# Nanobody variants against ribosomal protein uL22

The target is the bacterial large ribosomal subunit protein uL22.

Target sequence: MEDRKTKVQVKNIAHTPQKLRLVADLIRGKDVNEALDILQFTNRKGTDILRKAVLSGIANARELFSAEKEQLKITHLSVGQAPTLKRVRFASRGRVSKIKKRRSHINLELTVKE

Starting nanobody (VHH), numbered sequentially along the chain: QVQLVESGGGMVQPGGSLRLSCAASGFTISDYRMSWVRRAPGKGPEWVSVIDRDPPIWSYADSVEGRFTISRDNAKNTLYLQMNSLKPEDTALYYCAREIRYGPRARDYWGQGTQVTVSS

Computed backbone of the complex, before any changes:
């Protein structure tokens, strides 16, 4: 017996896990409609990508289960650290410098409410 | 005119890998949610993977998660499906499709498909 749920992933997001978790914490466990309302009025970095992830999950659930957003809740939302991108930049006088770019992964799960 | 052309299919042994391509023309691939769907012999269509618009947001069917990777190259206007650790149950005709809005009736254009056969 399978639960009616769909998983959504966003990889290599150009926001740190710390910043994304602040927004993710606001919507984790919420009904999808409530989560979208919270995101609409949240003025933080990463809100747009989380909103897009939720919208993508709604589209999945509509196709897989013929479920509308009113029937969905967020049953999993985690923000993980993506591999740190290390880049080499050629500086003046032939010197080389390294740049670290910290990035994140989002894992989201929507489930049809009982 | 919108056109989708799949390629890269073939026959491989279990555990092997293939990379499918879907060349798009007549539209910009990054403006649309794009999906891979497969049809095994005697079965209806099965959703495999999807990549949403920019920034890319993607999902996979449970049966392929961890083994398949969807991606796109916007400069070449091409969608890809990297298939690793292939199993006999992955044998199917693989299609790419364009979605223009969310919902069960969203897919408006399909390619002709590319055959993938996994057998020992």
């Amino acid at each position: 017996m399978e639960d009616r749920k769909t998983k959504v992933q966003v990889k290599n997001i150009a926001h740190t896990p710390q910043k994304l978790r602040l927004v993710a914490d606001l919507i984790r466990g919420k009904d999808v409609n409530e989560a979208l309302d919270i995101l609409q009025f949240t003025n933080r970095k990463g809100t747009d990508i989380l909103r897009k992830a939720v919208l993508s999950g709604i589209a999945n659930a509509r196709e897989l289960f013929s479920a509308e957003k009113e029937q969905l809740k967020i049953t999993h939302l985690s923000v993980g650290q993506a591999p740190t991108l290390k880049r080499v930049r050629f500086a003046s006088r032939g010197r080389v410098s390294k740049i670290k770019k910290r990035r994140s992964h989002i894992n989201l799960e929507l489930t049809v409410k009982e | 005119q919108v056109q989708l052309v799949e390629s890269g299919g073939g026959m491989v042994q279990p555990g092997g890998s293939l990379r499918l391509s879907c060349a798009a023309s007549g539209f910009t691939i990054s403006d649309y949610r794009m999906s891979w769907v497969r049809r095994a012999p005697g079965k209806g269509p099965e959703w495999v993977s999807v990549i949403d618009r920019d920034p890319p947001i993607w999902s996979y069917a449970d049966s392929v998660e961890g083994r398949f990777t969807i991606s796109r190259d916007n400069a070449k206007n091409t969608l890809y499906l990297q298939m690793n650790s292939l199993k006999p149950e992955d044998t199917a005709l693989y299609y790419c499709a364009r979605e223009i809005r969310y919902g069960p009736r969203a897919r408006d254009y399909w390619g002709q498909g590319t055959q993938v056969t996994v057998s020992s």

All structures and binding changes here are computed predictions, not experimental observations.

## 1. Y102E

Q: What is the net effect on binding when the starting nanobody takes the Y102E mutation?

A: Essentially none is predicted. In the binder's CDR3 loop, Y102 rests against A59 on a target helix, while glutamate finds no lasting partner. The ring's contact seems to contribute little. The starting design remains the parent sequence.

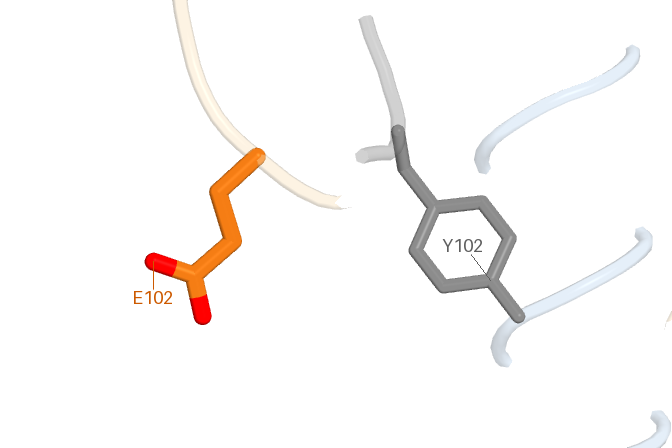
Y102E, with the old binder laid onto the new pose and no target residue close enough to draw; close-ups show old side chains in gray, new ones in orange and target residues in blue. The close-ups each come from a single predicted structure, whose polar contacts are dashed; only those that persist from model to model count as bonds in the text.

## 2. I57L

Q: Does I57L weaken or strengthen association with the target?

A: Neither, in the model. In CDR2, I57 nestles among target V10, I49, K52 and A53, between a strand and a helix. Leucine trades target I49 for V8. Binder P55 also loses target I49, while binder W47 picks up target N60. Either hydrophobic shape appears to fit, and the parent sequence keeps isoleucine.

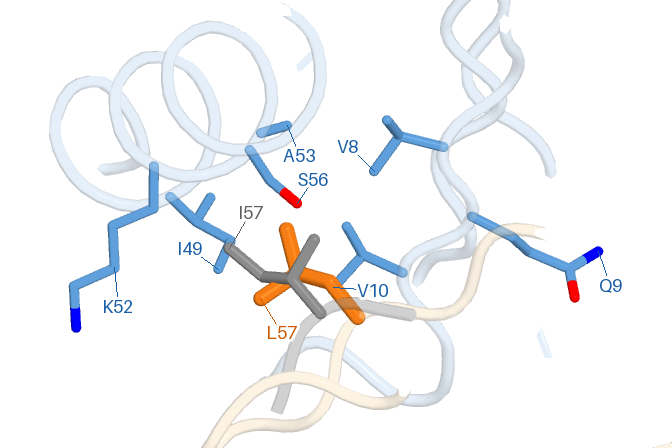
I57L among target V8, V10, I49, K52 and A53.

## 3. R33Y

Q: What does R33Y do to binding?

A: It impairs predicted binding. R33, in CDR1, hydrogen-bonds to target S56 and N60. With tyrosine, the binder cannot be placed reliably. A rigid ring probably cannot reproduce arginine's flexible reach and multiple hydrogen-bond donors, so R33 stays.

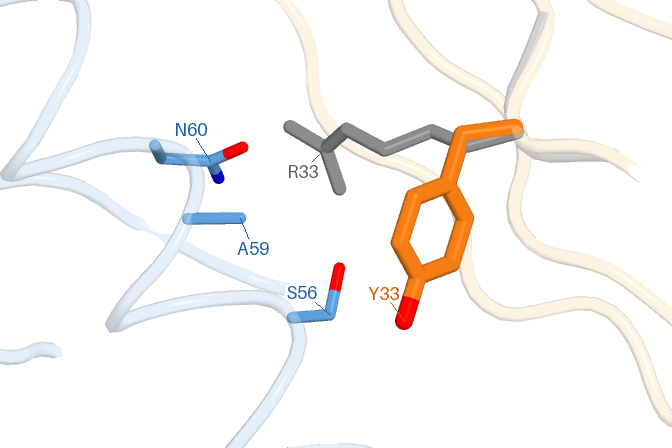
R33Y laid onto the parent's pose, near target S56, A59 and N60.

## 4. S59Q

Q: How does binding change overall with S59Q?

A: A net loss is predicted. S59, in CDR2, bridges a target strand and helix by hydrogen-bonding to the K7 backbone and to N60. Glutamine is polar too, but may be too long for this gap. The variant's binding position is uncertain, and serine is retained.

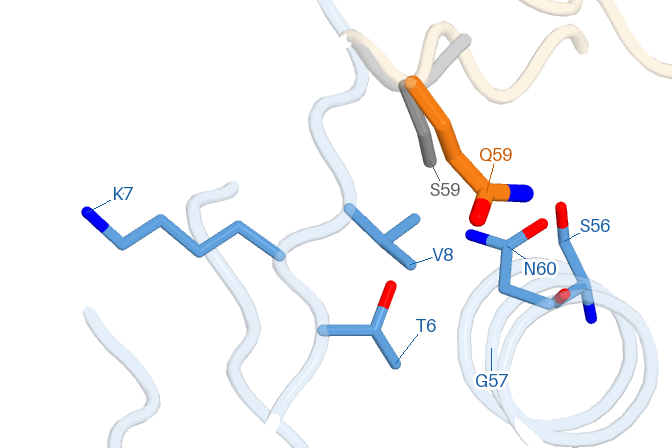
S59Q laid onto the parent's pose, near target K7, V8, S56 and N60.

## 5. W58V

Q: Does W58V loosen or tighten the binder's hold?

A: It tightens the predicted hold greatly. W58, in CDR2, pairs backbone to backbone with target Q9, also hydrogen-bonds to that residue, and leans on target K11. Valine keeps the backbone pairing and packs against Q9, giving up the other contacts. Its beta-branched side chain favors an extended backbone, which may suit pairing with a target strand. W58V joins the parent sequence.

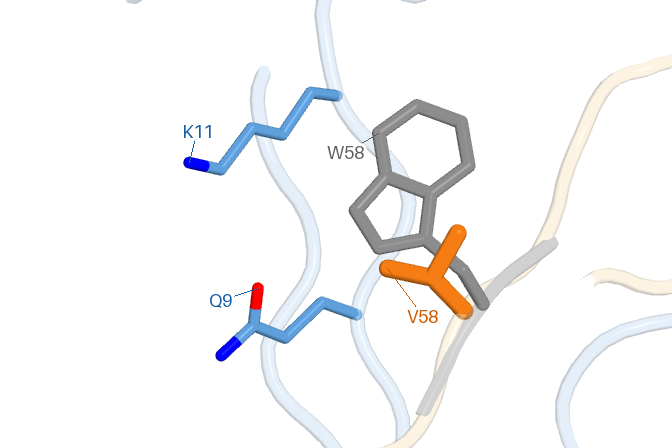
W58V beside target Q9 and K11.

## 6. D52S

Q: What is the net effect of adding D52S?

A: A large loss in predicted binding. D52, in CDR2, hydrogen-bonds to target S56. With serine, the binder docks differently, and this position meets target E63 instead. Aspartate may help organize the loop for the original orientation, and it is kept.

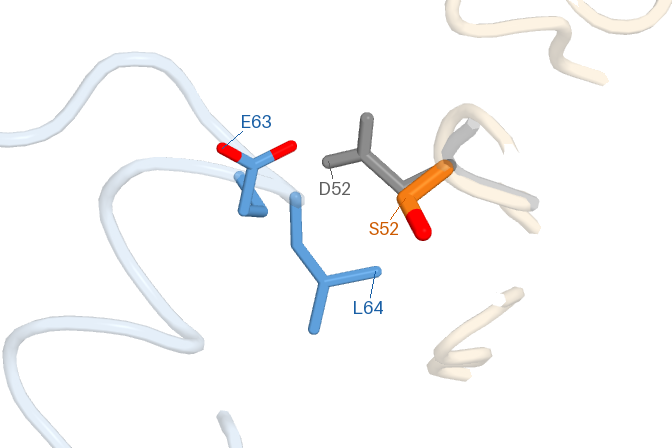
D52S near target E63 and L64, with the old binder laid onto the new pose.

## 7. Y102L

Q: Does Y102L weaken or strengthen the association?

A: Neither, by prediction. Binder Y102 now only grazes target R62, and leucine makes no persistent contact. Binder D62 moves near the similarly charged target E2, without an evident net cost. The parent sequence is unchanged.

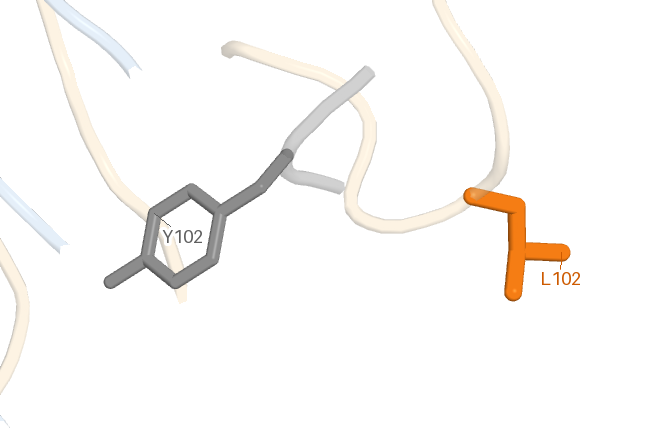
Y102L, with the old binder laid onto the new pose and no target residue near enough to show.

## 8. S59N

Q: How does S59N affect binding?

A: It severely impairs modelled binding, leaving no dependable docking arrangement. Asparagine is shorter than glutamine, yet its amide is still bulkier than serine's hydroxyl. It probably cannot form the same bridge between the target's K7 backbone and N60. S59 stays.

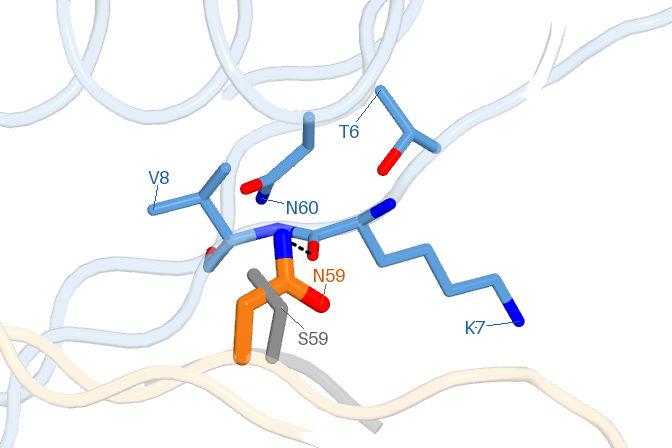
S59N with target T6, K7, V8 and N60.

## 9. S59W

Q: On balance, what happens to binding with S59W?

A: A large loss is predicted. Serine's hydrogen bonds to target K7 and N60 call for a close approach, which a bulky indole would likely obstruct. The model cannot settle on a complex, and the mutation is dropped.

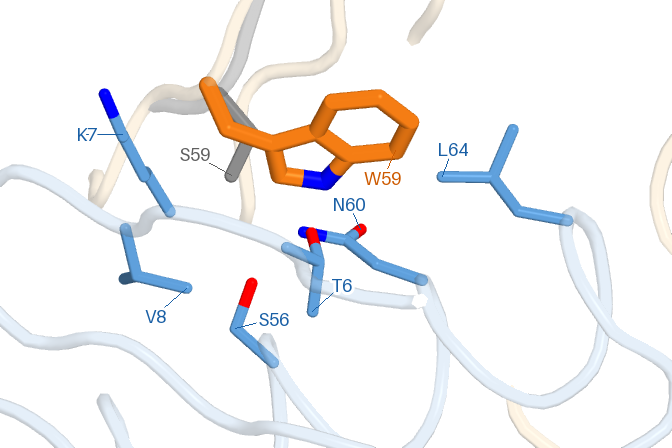
S59W laid onto the parent's pose, near target K7, V8, N60 and L64.

## 10. V58S

Q: Is the association weaker or stronger with V58S?

A: Weaker, the model predicts. Serine preserves the backbone pairing with target Q9 but loses valine's packing against it. Being smaller than tryptophan is apparently not enough: valine's nonpolar surface, its strand preference or both may matter. V58 remains.

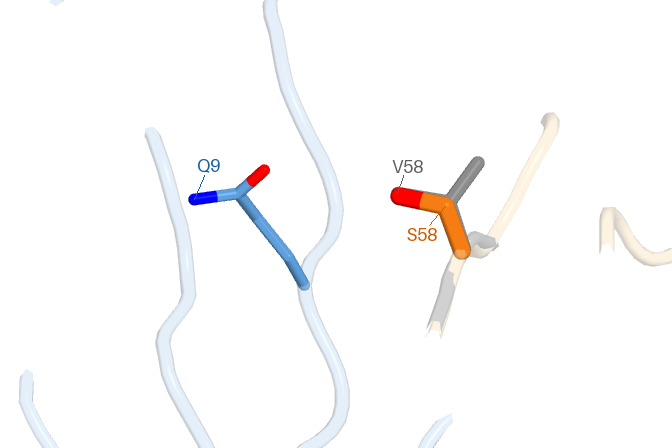
V58S beside target Q9.

## 11. G103Q

Q: What does G103Q do to binding?

A: It impairs predicted binding. Neither residue at this CDR3 position touches the target consistently, so the contacts offer no explanation. Glycine may permit a loop shape that glutamine disfavors. The parent sequence keeps G103.

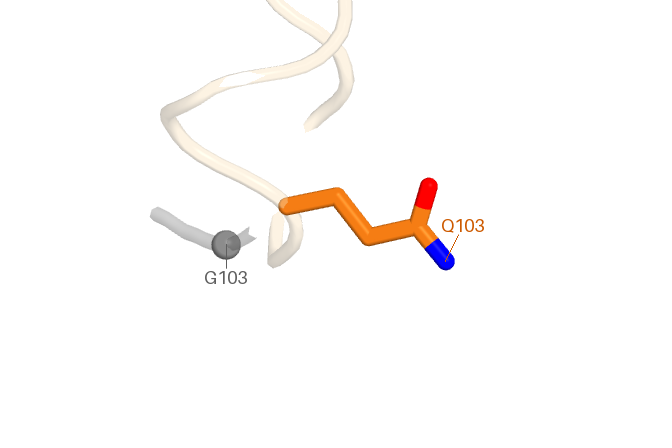
G103Q, with the old binder laid onto the new pose and no target residue within drawing range.

## 12. R107N

Q: What net change in binding follows from R107N?

A: A steep predicted loss. R107, in CDR3, forms a salt bridge with target E63. Asparagine has neither the charge nor the reach, and the binder's placement becomes unreliable. Arginine may also offset repulsion from binder E99, which lies near E63 in the starting design. R107 is retained.

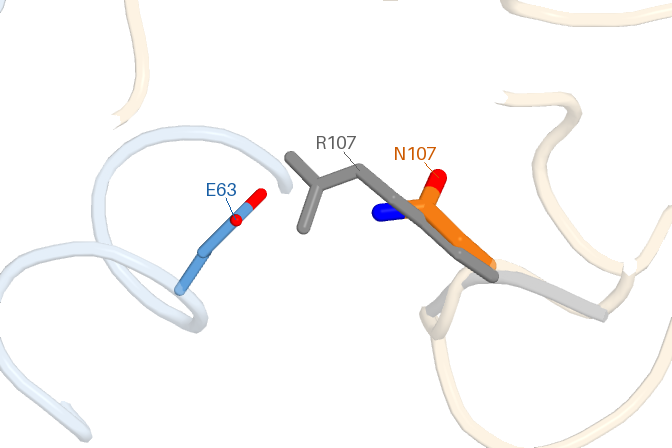
R107N laid onto the parent's pose, near target E63.

## 13. S59V

Q: Does S59V weaken or strengthen binding?

A: It weakens computed binding sharply, and no convincing pose emerges. Valine is fairly compact, but it is branched and has no hydroxyl to offer target K7 and N60. This position seems to need both small size and hydrogen bonding, so serine stays.

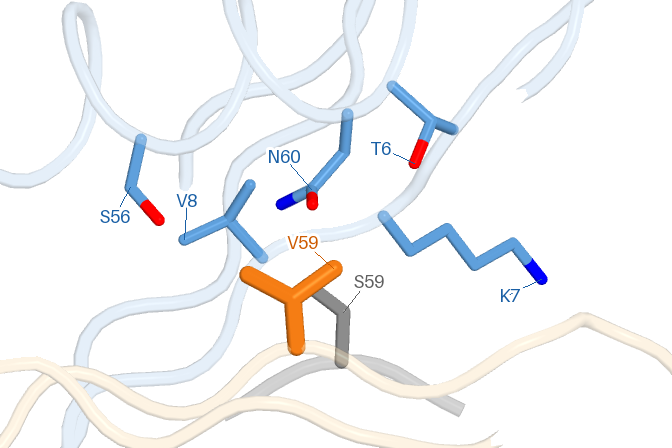
S59V with target K7, V8, S56 and N60.

## 14. R33P

Q: What happens to binding with R33P?

A: It is badly impaired in the model. In the parent sequence, R33 hydrogen-bonds to target S56, including its backbone, and to N60, while lying against A59. Proline keeps none of this, and binder D52 also loses its bond to S56. New contacts, from binder P55 to target V10 and binder R105 to target N60, apparently cannot compensate. R33 is kept.

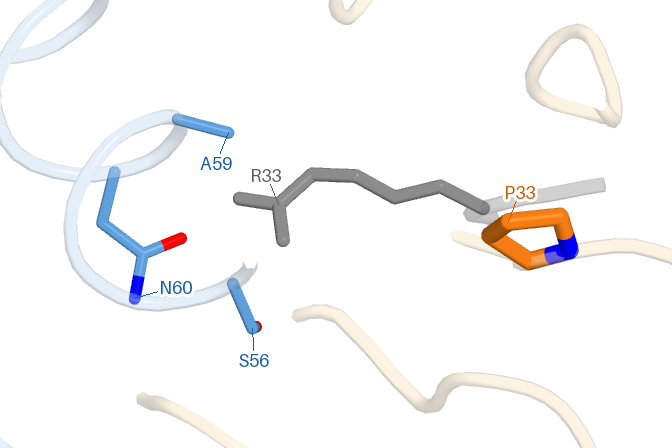
R33P facing target S56, A59 and N60.

## 15. P56N

Q: What is the net effect of P56N on binding?

A: A predicted gain. P56, in CDR2, only brushes target Q9 and V10. Asparagine packs against target K11 and makes a backbone-to-backbone hydrogen bond with it. Proline restricts the backbone and lacks an amide hydrogen, so replacing it plausibly lets the strand pairing extend.

Elsewhere, binder D54 and D62 gain salt bridges to target K52 and K7, respectively, and binder Y60 settles against target Q9. In exchange, binder D52 loses its bond to target S56, while binder P55 and V58 lose their packing on target I49 and Q9. The benefit may reflect this whole adjustment. P56N is carried forward.

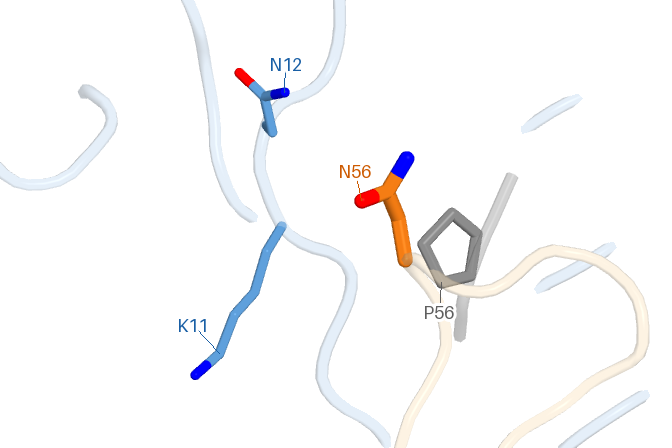
P56N beside target K11 and N12.

## 16. Y102L

Q: With N56 in place, does Y102L weaken or strengthen the association?

A: Neither, according to the prediction. Binder Y102 now rests on target R62, and leucine gives up that contact at no clear cost. The ring again looks dispensable, and the parent sequence stands.

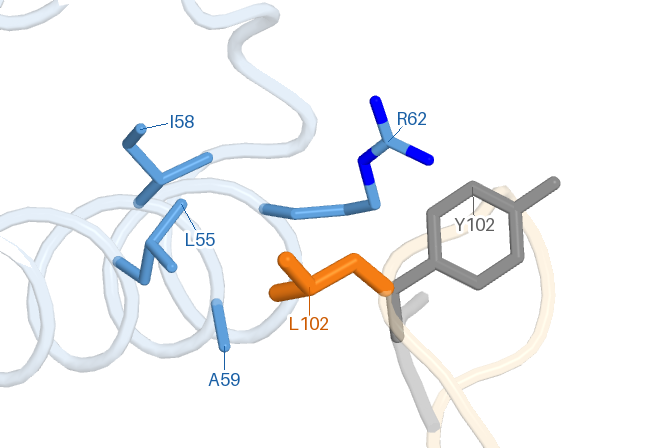
Y102L near target L55, I58, A59 and R62.

## What this target wants from a binder

The highest-ranked variant is W58V+P56N, with a confidently modelled interface and far better predicted binding than the start.

Its sequence: QVQLVESGGGMVQPGGSLRLSCAASGFTISDYRMSWVRRAPGKGPEWVSVIDRDPNIVSYADSVEGRFTISRDNAKNTLYLQMNSLKPEDTALYYCAREIRYGPRARDYWGQGTQVTVSS

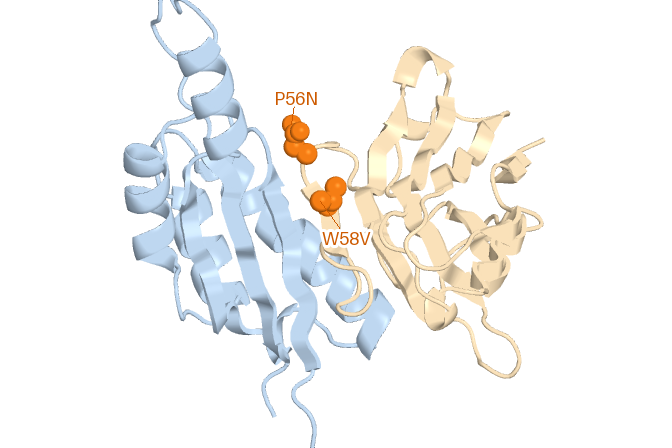
The final complex, with the target in pale blue, the binder in pale orange and the W58V+P56N side chains as orange spheres.

The predictions favor a CDR2 that pairs its backbone with the target strand at Q9 and K11. At binder position 58, valine outranks both tryptophan and serine, and at 56, asparagine outranks proline. Position 57 accepts isoleucine or leucine against target V10 and K52. Position 59 favors serine's small hydroxyl between the target's K7 backbone and N60: glutamine, asparagine, tryptophan and valine all fare worse.

Along the target's helical face, the predictions favor long, positively charged side chains: binder R33 to hydrogen-bond with S56 and N60, and binder R107 to pair with E63. Acidic binder residues D54 and D62 complement target K52 and K7, though no variant tests them directly.

Binder position 102 tolerates both glutamate and leucine, but a lack of contacts does not make a position safe to change. Glycine is preferred over glutamine at 103, and aspartate over serine at 52, even though the best design lacks D52's bond to target S56. Above all, the predictions argue against enlarging S59 or giving up the arginines at 33 and 107.